Client: The surface my minibinder covers on intracellular protease 1, of the PfpI family, spans helices, strands and loops and mixes charged and hydrophobic side chains.

The target sequence is: MAGELNGRRVAILAADGVERVELEQPRRALDDAGARTDVVSITSGEIQARDHDLEDAGTFGVDRLVGAASVDDYDALLLPGGTVNPDKLRMEPAAVAFVRDFVQSGKPVASICHGPWNFVEADVARGRRLTSWPSVRTDLRNAGAEVVDEEVVTDGNITTSRSPEDLPAFCARIVQEFARTPQTAGVGGGS

The starting binder is: SEAAARAELRRLWYAFSNRLSPETGQALRDWLERYPDIPVEPDVLRLFEREYRRQLRLAAARR

The two are predicted to dock like this:
């Protein structure tokens, strides 16, 4: 899989409370495949990572404020989990708009665990076949999604998984899905 | 011990975050009352309080 994502740029949208392995392992898989990844967030500097929502797991540096980011800057979007992370993102209009615009662009979007909560807030879950962490499934269902309990689900441009146990399958799938879109060229091709 | 209390917190948080309900929320509330001197991250507490209150409202509405 090395080189499959050469020239691809991936936005990782996350806030404080992100589950460490759900950012770290997909980023490593994307990096190993040749992609460039930016951590995009609602605050500058660093975001706090957690293990199991509760334990301090260090930080990730922030490369870009979401209010300054555009869908045209990226080929794909990754939304990791952790319970606090998407809960903070869903309260920020710029983050919600970025998720909505990305999904509506048709570019690939991937999310794991509680990350799909962002699809509820952005109102882009209707009619999609999705999975998530169990407690988010009612919210997705109420937002009009067909919710399933599967290791990894791809419906159109959205790929979802449930929990850290699904990371191997999730990472393999997102490398495949993120390779399928035209590369962002910075001129006419991506707009 | 504090280590045992934190291990219990992890289990209770997992239960609440996996299945949102008045029952799993009450168990976590009871832990917080039992161990007021063990710090929990403020963002986690705020999220818990909001979601627990939501579950109590939903349960009351079903009656």
């Amino acid at each position: 899989m090395a080189g499959e994502l050469n020239g691809r740029r991936v936005a990782i949208l996350a806030a404080d409370g992100v589950e460490r392995v759900e950012l770290e392992q997909p980023r490593r898989a994307l990096d190993d495949a040749g992609a460039r990844t930016d951590v995009v967030s609602i605050t500058s500097g660093e975001i706090q990572a957690r293990d199991h929502d509760l334990e301090d797991a260090g930080t990730f540096g922030v490369d870009r404020l979401v209010g300054a980011a555009s869908v045209d800057d990226y080929d794909a979007l990754l939304l990791p989990g952790g319970t606090v992370n998407p809960d903070k993102l869903r309260m920020e209009p710029a983050a919600v708009a970025f998720v909505r615009d990305f999904v509506q662009s048709g570019k690939p979007v991937a999310s794991i665990c509680h990350g799909p909560w962002n699809f509820v807030e952005a109102d882009v879950a209707r009619g999609r076949r999705l999975t998530s962490w169990p407690s988010v499934r009612t919210d997705l269902r109420n937002a009009g999604a067909e919710v399933v309990d599967e290791e990894v689900v791809t419906d159109g441009n959205i790929t979802t998984s449930r929990s850290p146990e699904d990371l191997p399958a999730f990472c393999a799938r997102i490398v495949q899905e993120f390779a399928r879109t035209p590369q962002t060229a910075g001129v006419g091709g991506g707009s | 011990s504090e280590a045992a209390a934190r291990a219990e917190l992890r289990r209770l948080w997992y239960a609440f975050s996996n299945r949102l309900s008045p029952e799993t929320g009450q168990a976590l509330r009871d832990w917080l009352e039992r161990y007021p001197d063990i710090p929990v991250e403020p963002d986690v507490l705020r999220l818990f309080e909001r979601e627990y209150r939501r579950q109590l409202r939903l349960a009351a509405a079903r009656r």

Consultant: All structures and binding changes here are computed, not measured. Each variant is compared with the reference, the best design so far, initially your starting binder.

Client: In the binder's first helix, R10 grazes target H52, L54 and E55; W13 hydrogen-bonds to target D53 and rests against L54 and T83; and S17 makes backbone hydrogen bonds with target W133 and S135. Binder R54, in helix 3, skims target D139. If the reference acquires R10L+W13Y+S17N+R54Y, which way does binding move?

Consultant: Downward, by prediction. L10 meets target H52 and L54, N17 keeps the backbone bonds, and Y54 has no steady partner. Y13 still bonds to target D53 but loses T83, and contacts elsewhere with target W133 and L54 lapse. Thinner packing may be responsible, though no mutation is isolated.

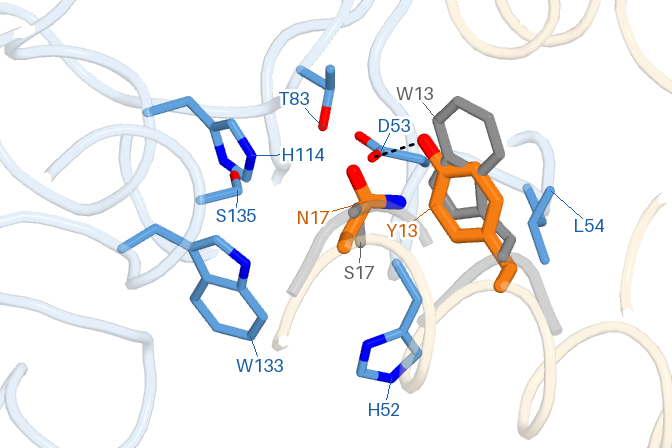
W13Y and S17N near target D53, L54, T83, W133 and S135, with old side chains gray, new ones orange and target residues blue. Dashes in these pictures mark polar contacts in a single prediction; the discussion ignores those that don't recur across predictions.

Client: Binder D43, in helix 3, touches target V84 and forms a salt bridge with K88. Changing it along with helix 1, does R10T+W13S+S17F+D43Y gain or lose affinity?

Consultant: It loses a great deal of predicted affinity and has no reliable placement. Removing both the tryptophan ring and the salt bridge plausibly contributes.

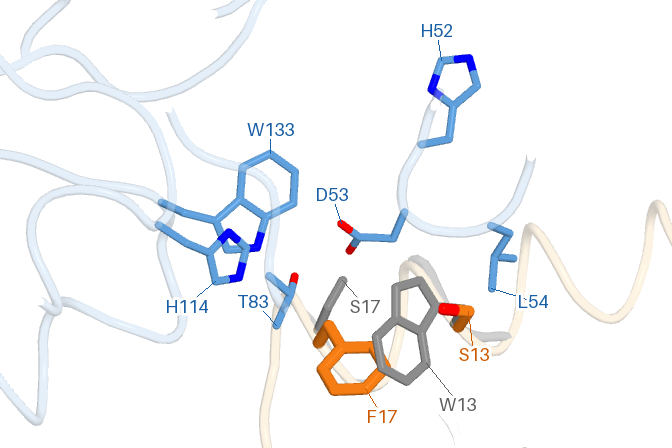
S17F and W13S overlaid on the reference pose, near target D53, L54, T83 and W133.

Client: Is R10L alone, replacing that grazing arginine, a stronger or weaker binder?

Consultant: Neither; it is predicted to be about on par, so the reference stays. L10 lies against target H52, while binder N18 loses touch with target W133. This suggests the first variant's loss involves its other mutations.

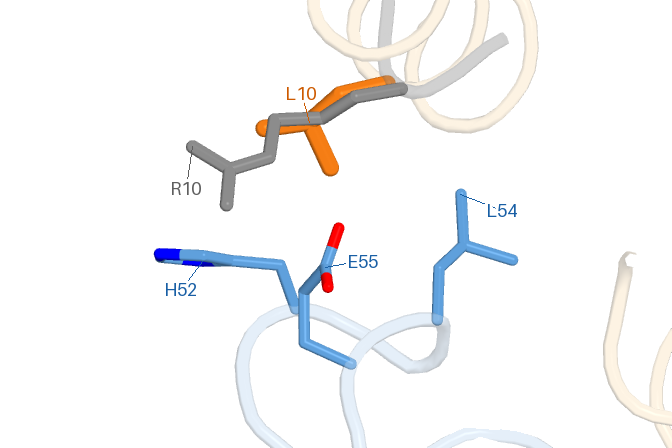
R10L beside target H52, L54 and E55.

Client: Binder N18, in helix 1, leans on target W133. Is N18E a gain or a loss?

Consultant: A large predicted loss, with no trustworthy bound arrangement. A carboxylate may be costly to strip of water beside that tryptophan.

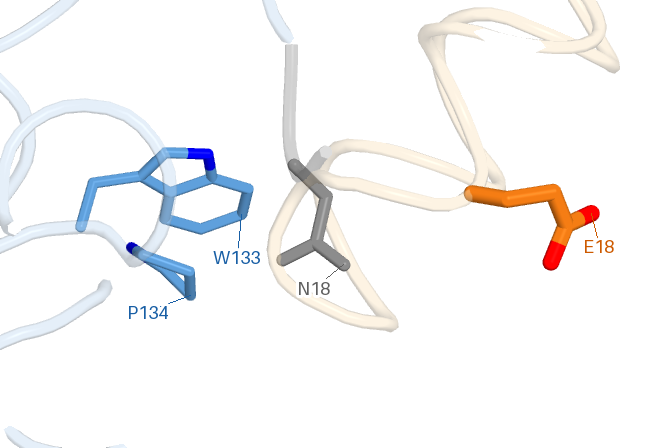
N18E overlaid on the reference pose, beside target W133 and P134.

Client: In helix 3, binder L47 sits against target T83, V84 and D87, while binder R50 pairs with target D87, close to the like-charged R90. Does N18S+D43P+L47I+R50I enhance binding?

Consultant: No, computed binding falls sharply, and the pose is uncertain. Losing the side chains behind two salt bridges is a possible cause, but the four effects cannot be separated.

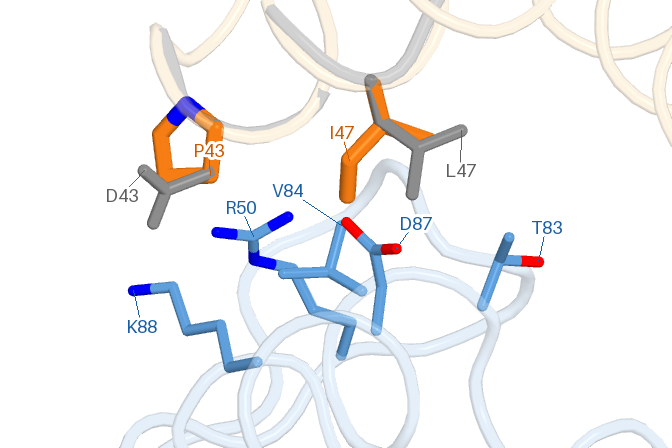
L47I and D43P overlaid on the reference pose, near target T83, V84, D87 and K88.

Client: Binder L9, in helix 1, touches target L54, and binder L20, in a loop, touches target S135. Where would binding go with L9E+L20K+D43H+L47M?

Consultant: Far downward, the prediction says, with no dependable pose. Two hydrophobic contact residues become charged and target K88 loses its acidic partner; any of these could hurt.

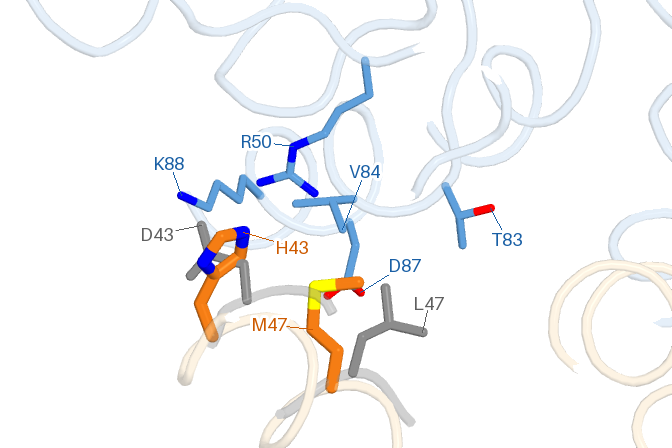
D43H and L47M overlaid on the reference pose, near target V84, D87 and K88.

Client: Does D43W alone, replacing that partner of target K88, lose or gain affinity?

Consultant: It is predicted to lose heavily. Its contacts cannot be trusted, but this single mutation suggests that the aspartate's charge, small size or both matter here.

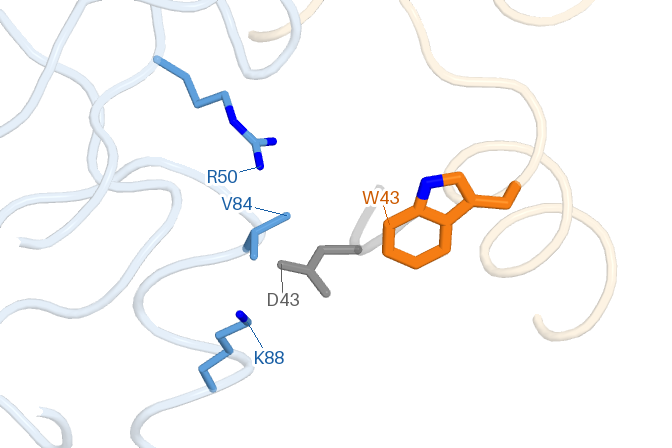
D43W overlaid on the reference pose, near target R50, V84 and K88.

Client: Is the binder stronger or weaker with R50Y, at the arginine that bridges to target D87?

Consultant: Weaker, as modelled, and its placement is doubtful. Tyrosine removes any repulsion from target R90 but cannot form the salt bridge, which seems to matter more.

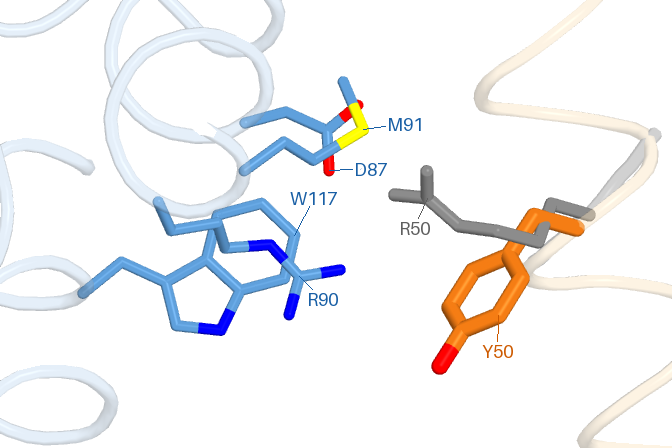
Binder R50Y among target D87, R90, M91 and W117.

Client: Binder E51, in helix 3, only brushes target W117. Is E51H a gain or a loss?

Consultant: A large loss in the predictions, leaving no settled pose. So faint an original contact does not explain the result.

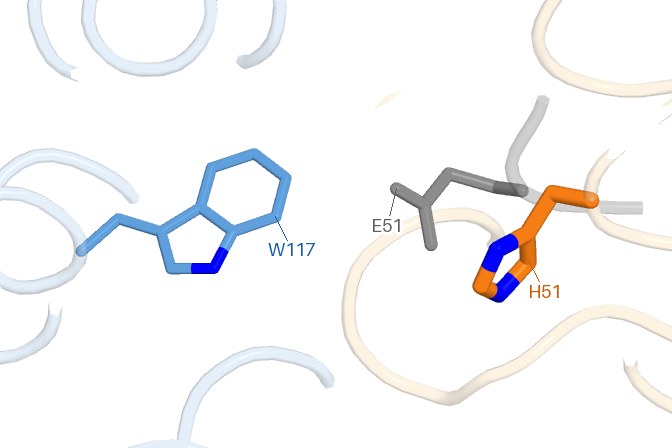
E51H overlaid on the reference pose, beside target W117.

Client: Does S17N+N18E+D43N+L47M enhance binding? It alters two binder residues contacting target W133 and two contacting target V84.

Consultant: No, expected binding is much reduced, and the binder cannot be placed reliably. N18E is already damaging alone and may suffice; neutralizing binder D43 could add to it.

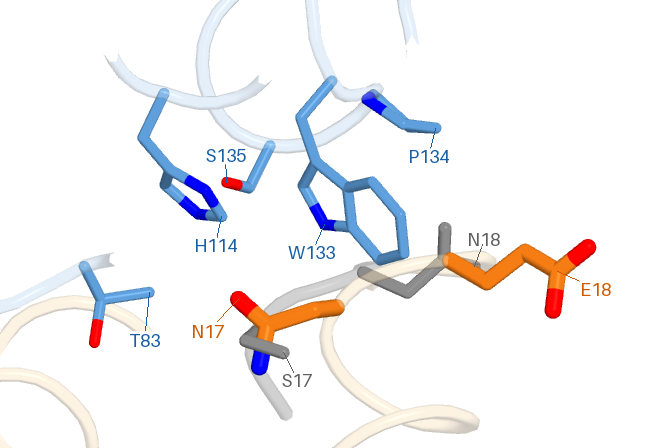
S17N and N18E near target W133, P134 and S135.

Client: Suppose the reference takes only L47I, at the leucine against target T83, V84 and D87. Which direction does binding move?

Consultant: Upward, by prediction, and this variant becomes the reference. I47 touches the same target residues, so the contacts alone do not explain the gain. Isoleucine branches closer to the backbone and may fit this patch more snugly. Its earlier companion mutations apparently mask that benefit.

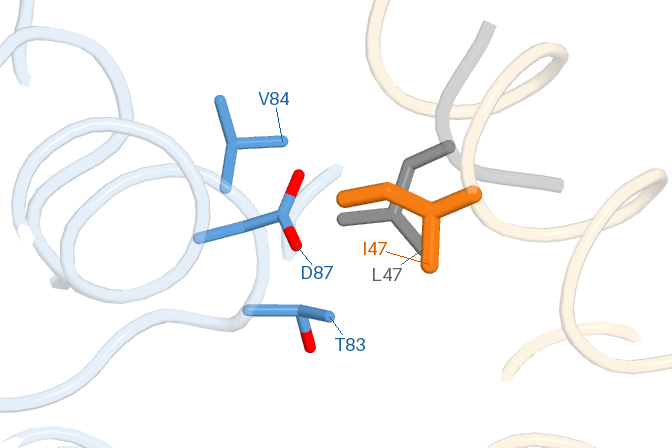
L47I against target T83, V84 and D87.

Client: With I47 in place, does N18F, replacing the asparagine on target W133, gain or lose affinity?

Consultant: Computed affinity drops steeply. F18 contacts target P134 instead of W133, and binder R50 no longer lies near target R90. The ring may be nudging the binder out of its favorable seating.

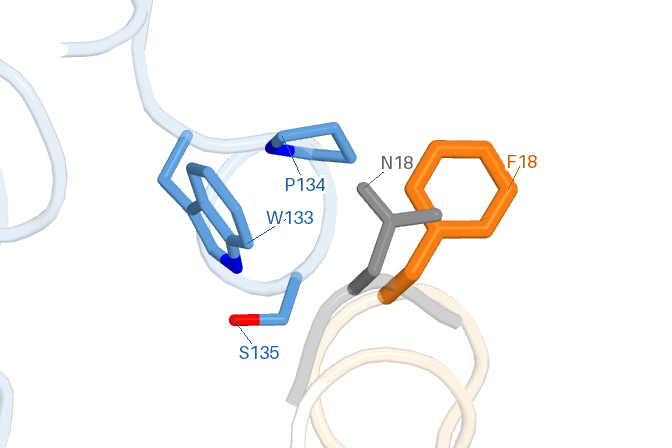
N18F near target W133, P134 and S135.

Client: Binder Y14, in helix 1, also rests on target W133. Is Y14V+N18I+D43I+R50F stronger or weaker than the reference?

Consultant: Much weaker, as predicted, with no credible pose. It changes two neighbors of target W133 and removes the charges pairing with target K88 and D87. Hydrophobic replacements apparently cannot compensate.

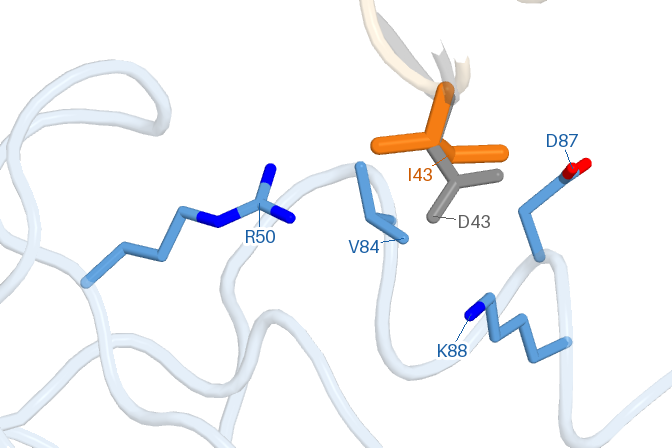
D43I overlaid on the reference pose, near target R50, V84, D87 and K88.

Client: Binder E41, in a loop, forms a salt bridge with target R50. Binder Q26 in helix 2 and E49 in helix 3 have no lasting target contact. Is N18Y+Q26E+E41P+E49Y, which again changes the asparagine on target W133, a gain or a loss?

Consultant: A predicted gain, and all four join I47 in the new reference. Y18 reaches both target W133 and P134, whereas F18 meets only the proline. P41 gives up the salt bridge but nestles against target R50 and L54. Binder D43 now bridges to target R50, and binder V44 gains contact with target D53. E26 and Y49 have no steady target partners. Broader packing and the reassigned salt bridge may explain the gain, but no single mutation can take credit.

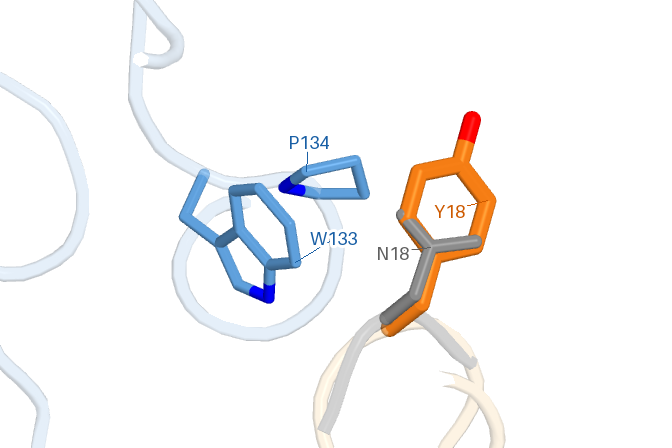
N18Y beside target W133 and P134.

Client: Binder V44, in helix 3, now touches target D53 and L54. Binder S17 bonds to target W133 and S135, while binder L20 and I47 keep their earlier partners. Does S17N+L20T+V44K+I47H enhance binding?

Consultant: No, predicted binding is far poorer, so the reference stands. The new contacts are unresolved. Putting polar or charged groups at three hydrophobic contacts probably hurts, and S17N may too.

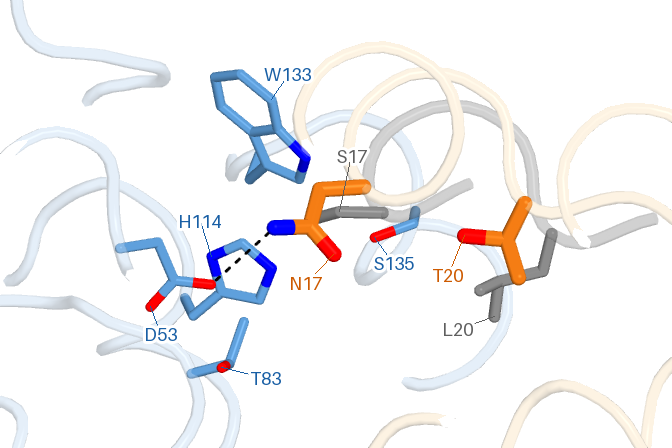
S17N and L20T near target H114, W133 and S135.

Client: Which design ranks best overall?

Consultant: The one carrying N18Y+Q26E+E41P+L47I+E49Y. It is predicted to bind far better than the start, with a confidently modelled interface.

Its sequence is: SEAAARAELRRLWYAFSYRLSPETGEALRDWLERYPDIPVPPDVLRIFYREYRRQLRLAAARR

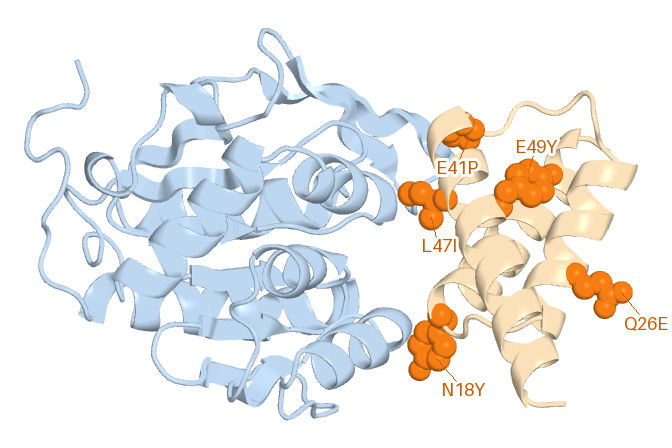
The whole final complex, with the target pale blue, the binder pale orange and side chains that differ from the start as orange spheres.

Client: What does this target want from a binder?

Consultant: Along helix 1, the predictions favor aromatic packing supported by hydrogen bonds. Binder W13 covers target D53, L54 and T83, binder Y14 and Y18 meet target W133, and the small S17 bonds to target W133 and S135. Binder L9, P41 and V44 supply nonpolar contact around target L54, and binder L20 rests on target S135. Support for these comes from contacts and combined mutations.

Single mutations give firmer evidence in helix 3. There the predictions favor a small acid at binder position 43 for target K88 and R50, isoleucine over leucine at 47 for target T83, V84 and D87, and arginine at 50 for target D87. They also favor keeping binder E51, for unclear reasons. They argue against trading the charges at 43 and 50 for aromatic bulk, placing glutamate or phenylalanine at 18 and, less certainly, making the hydrophobic contacts polar.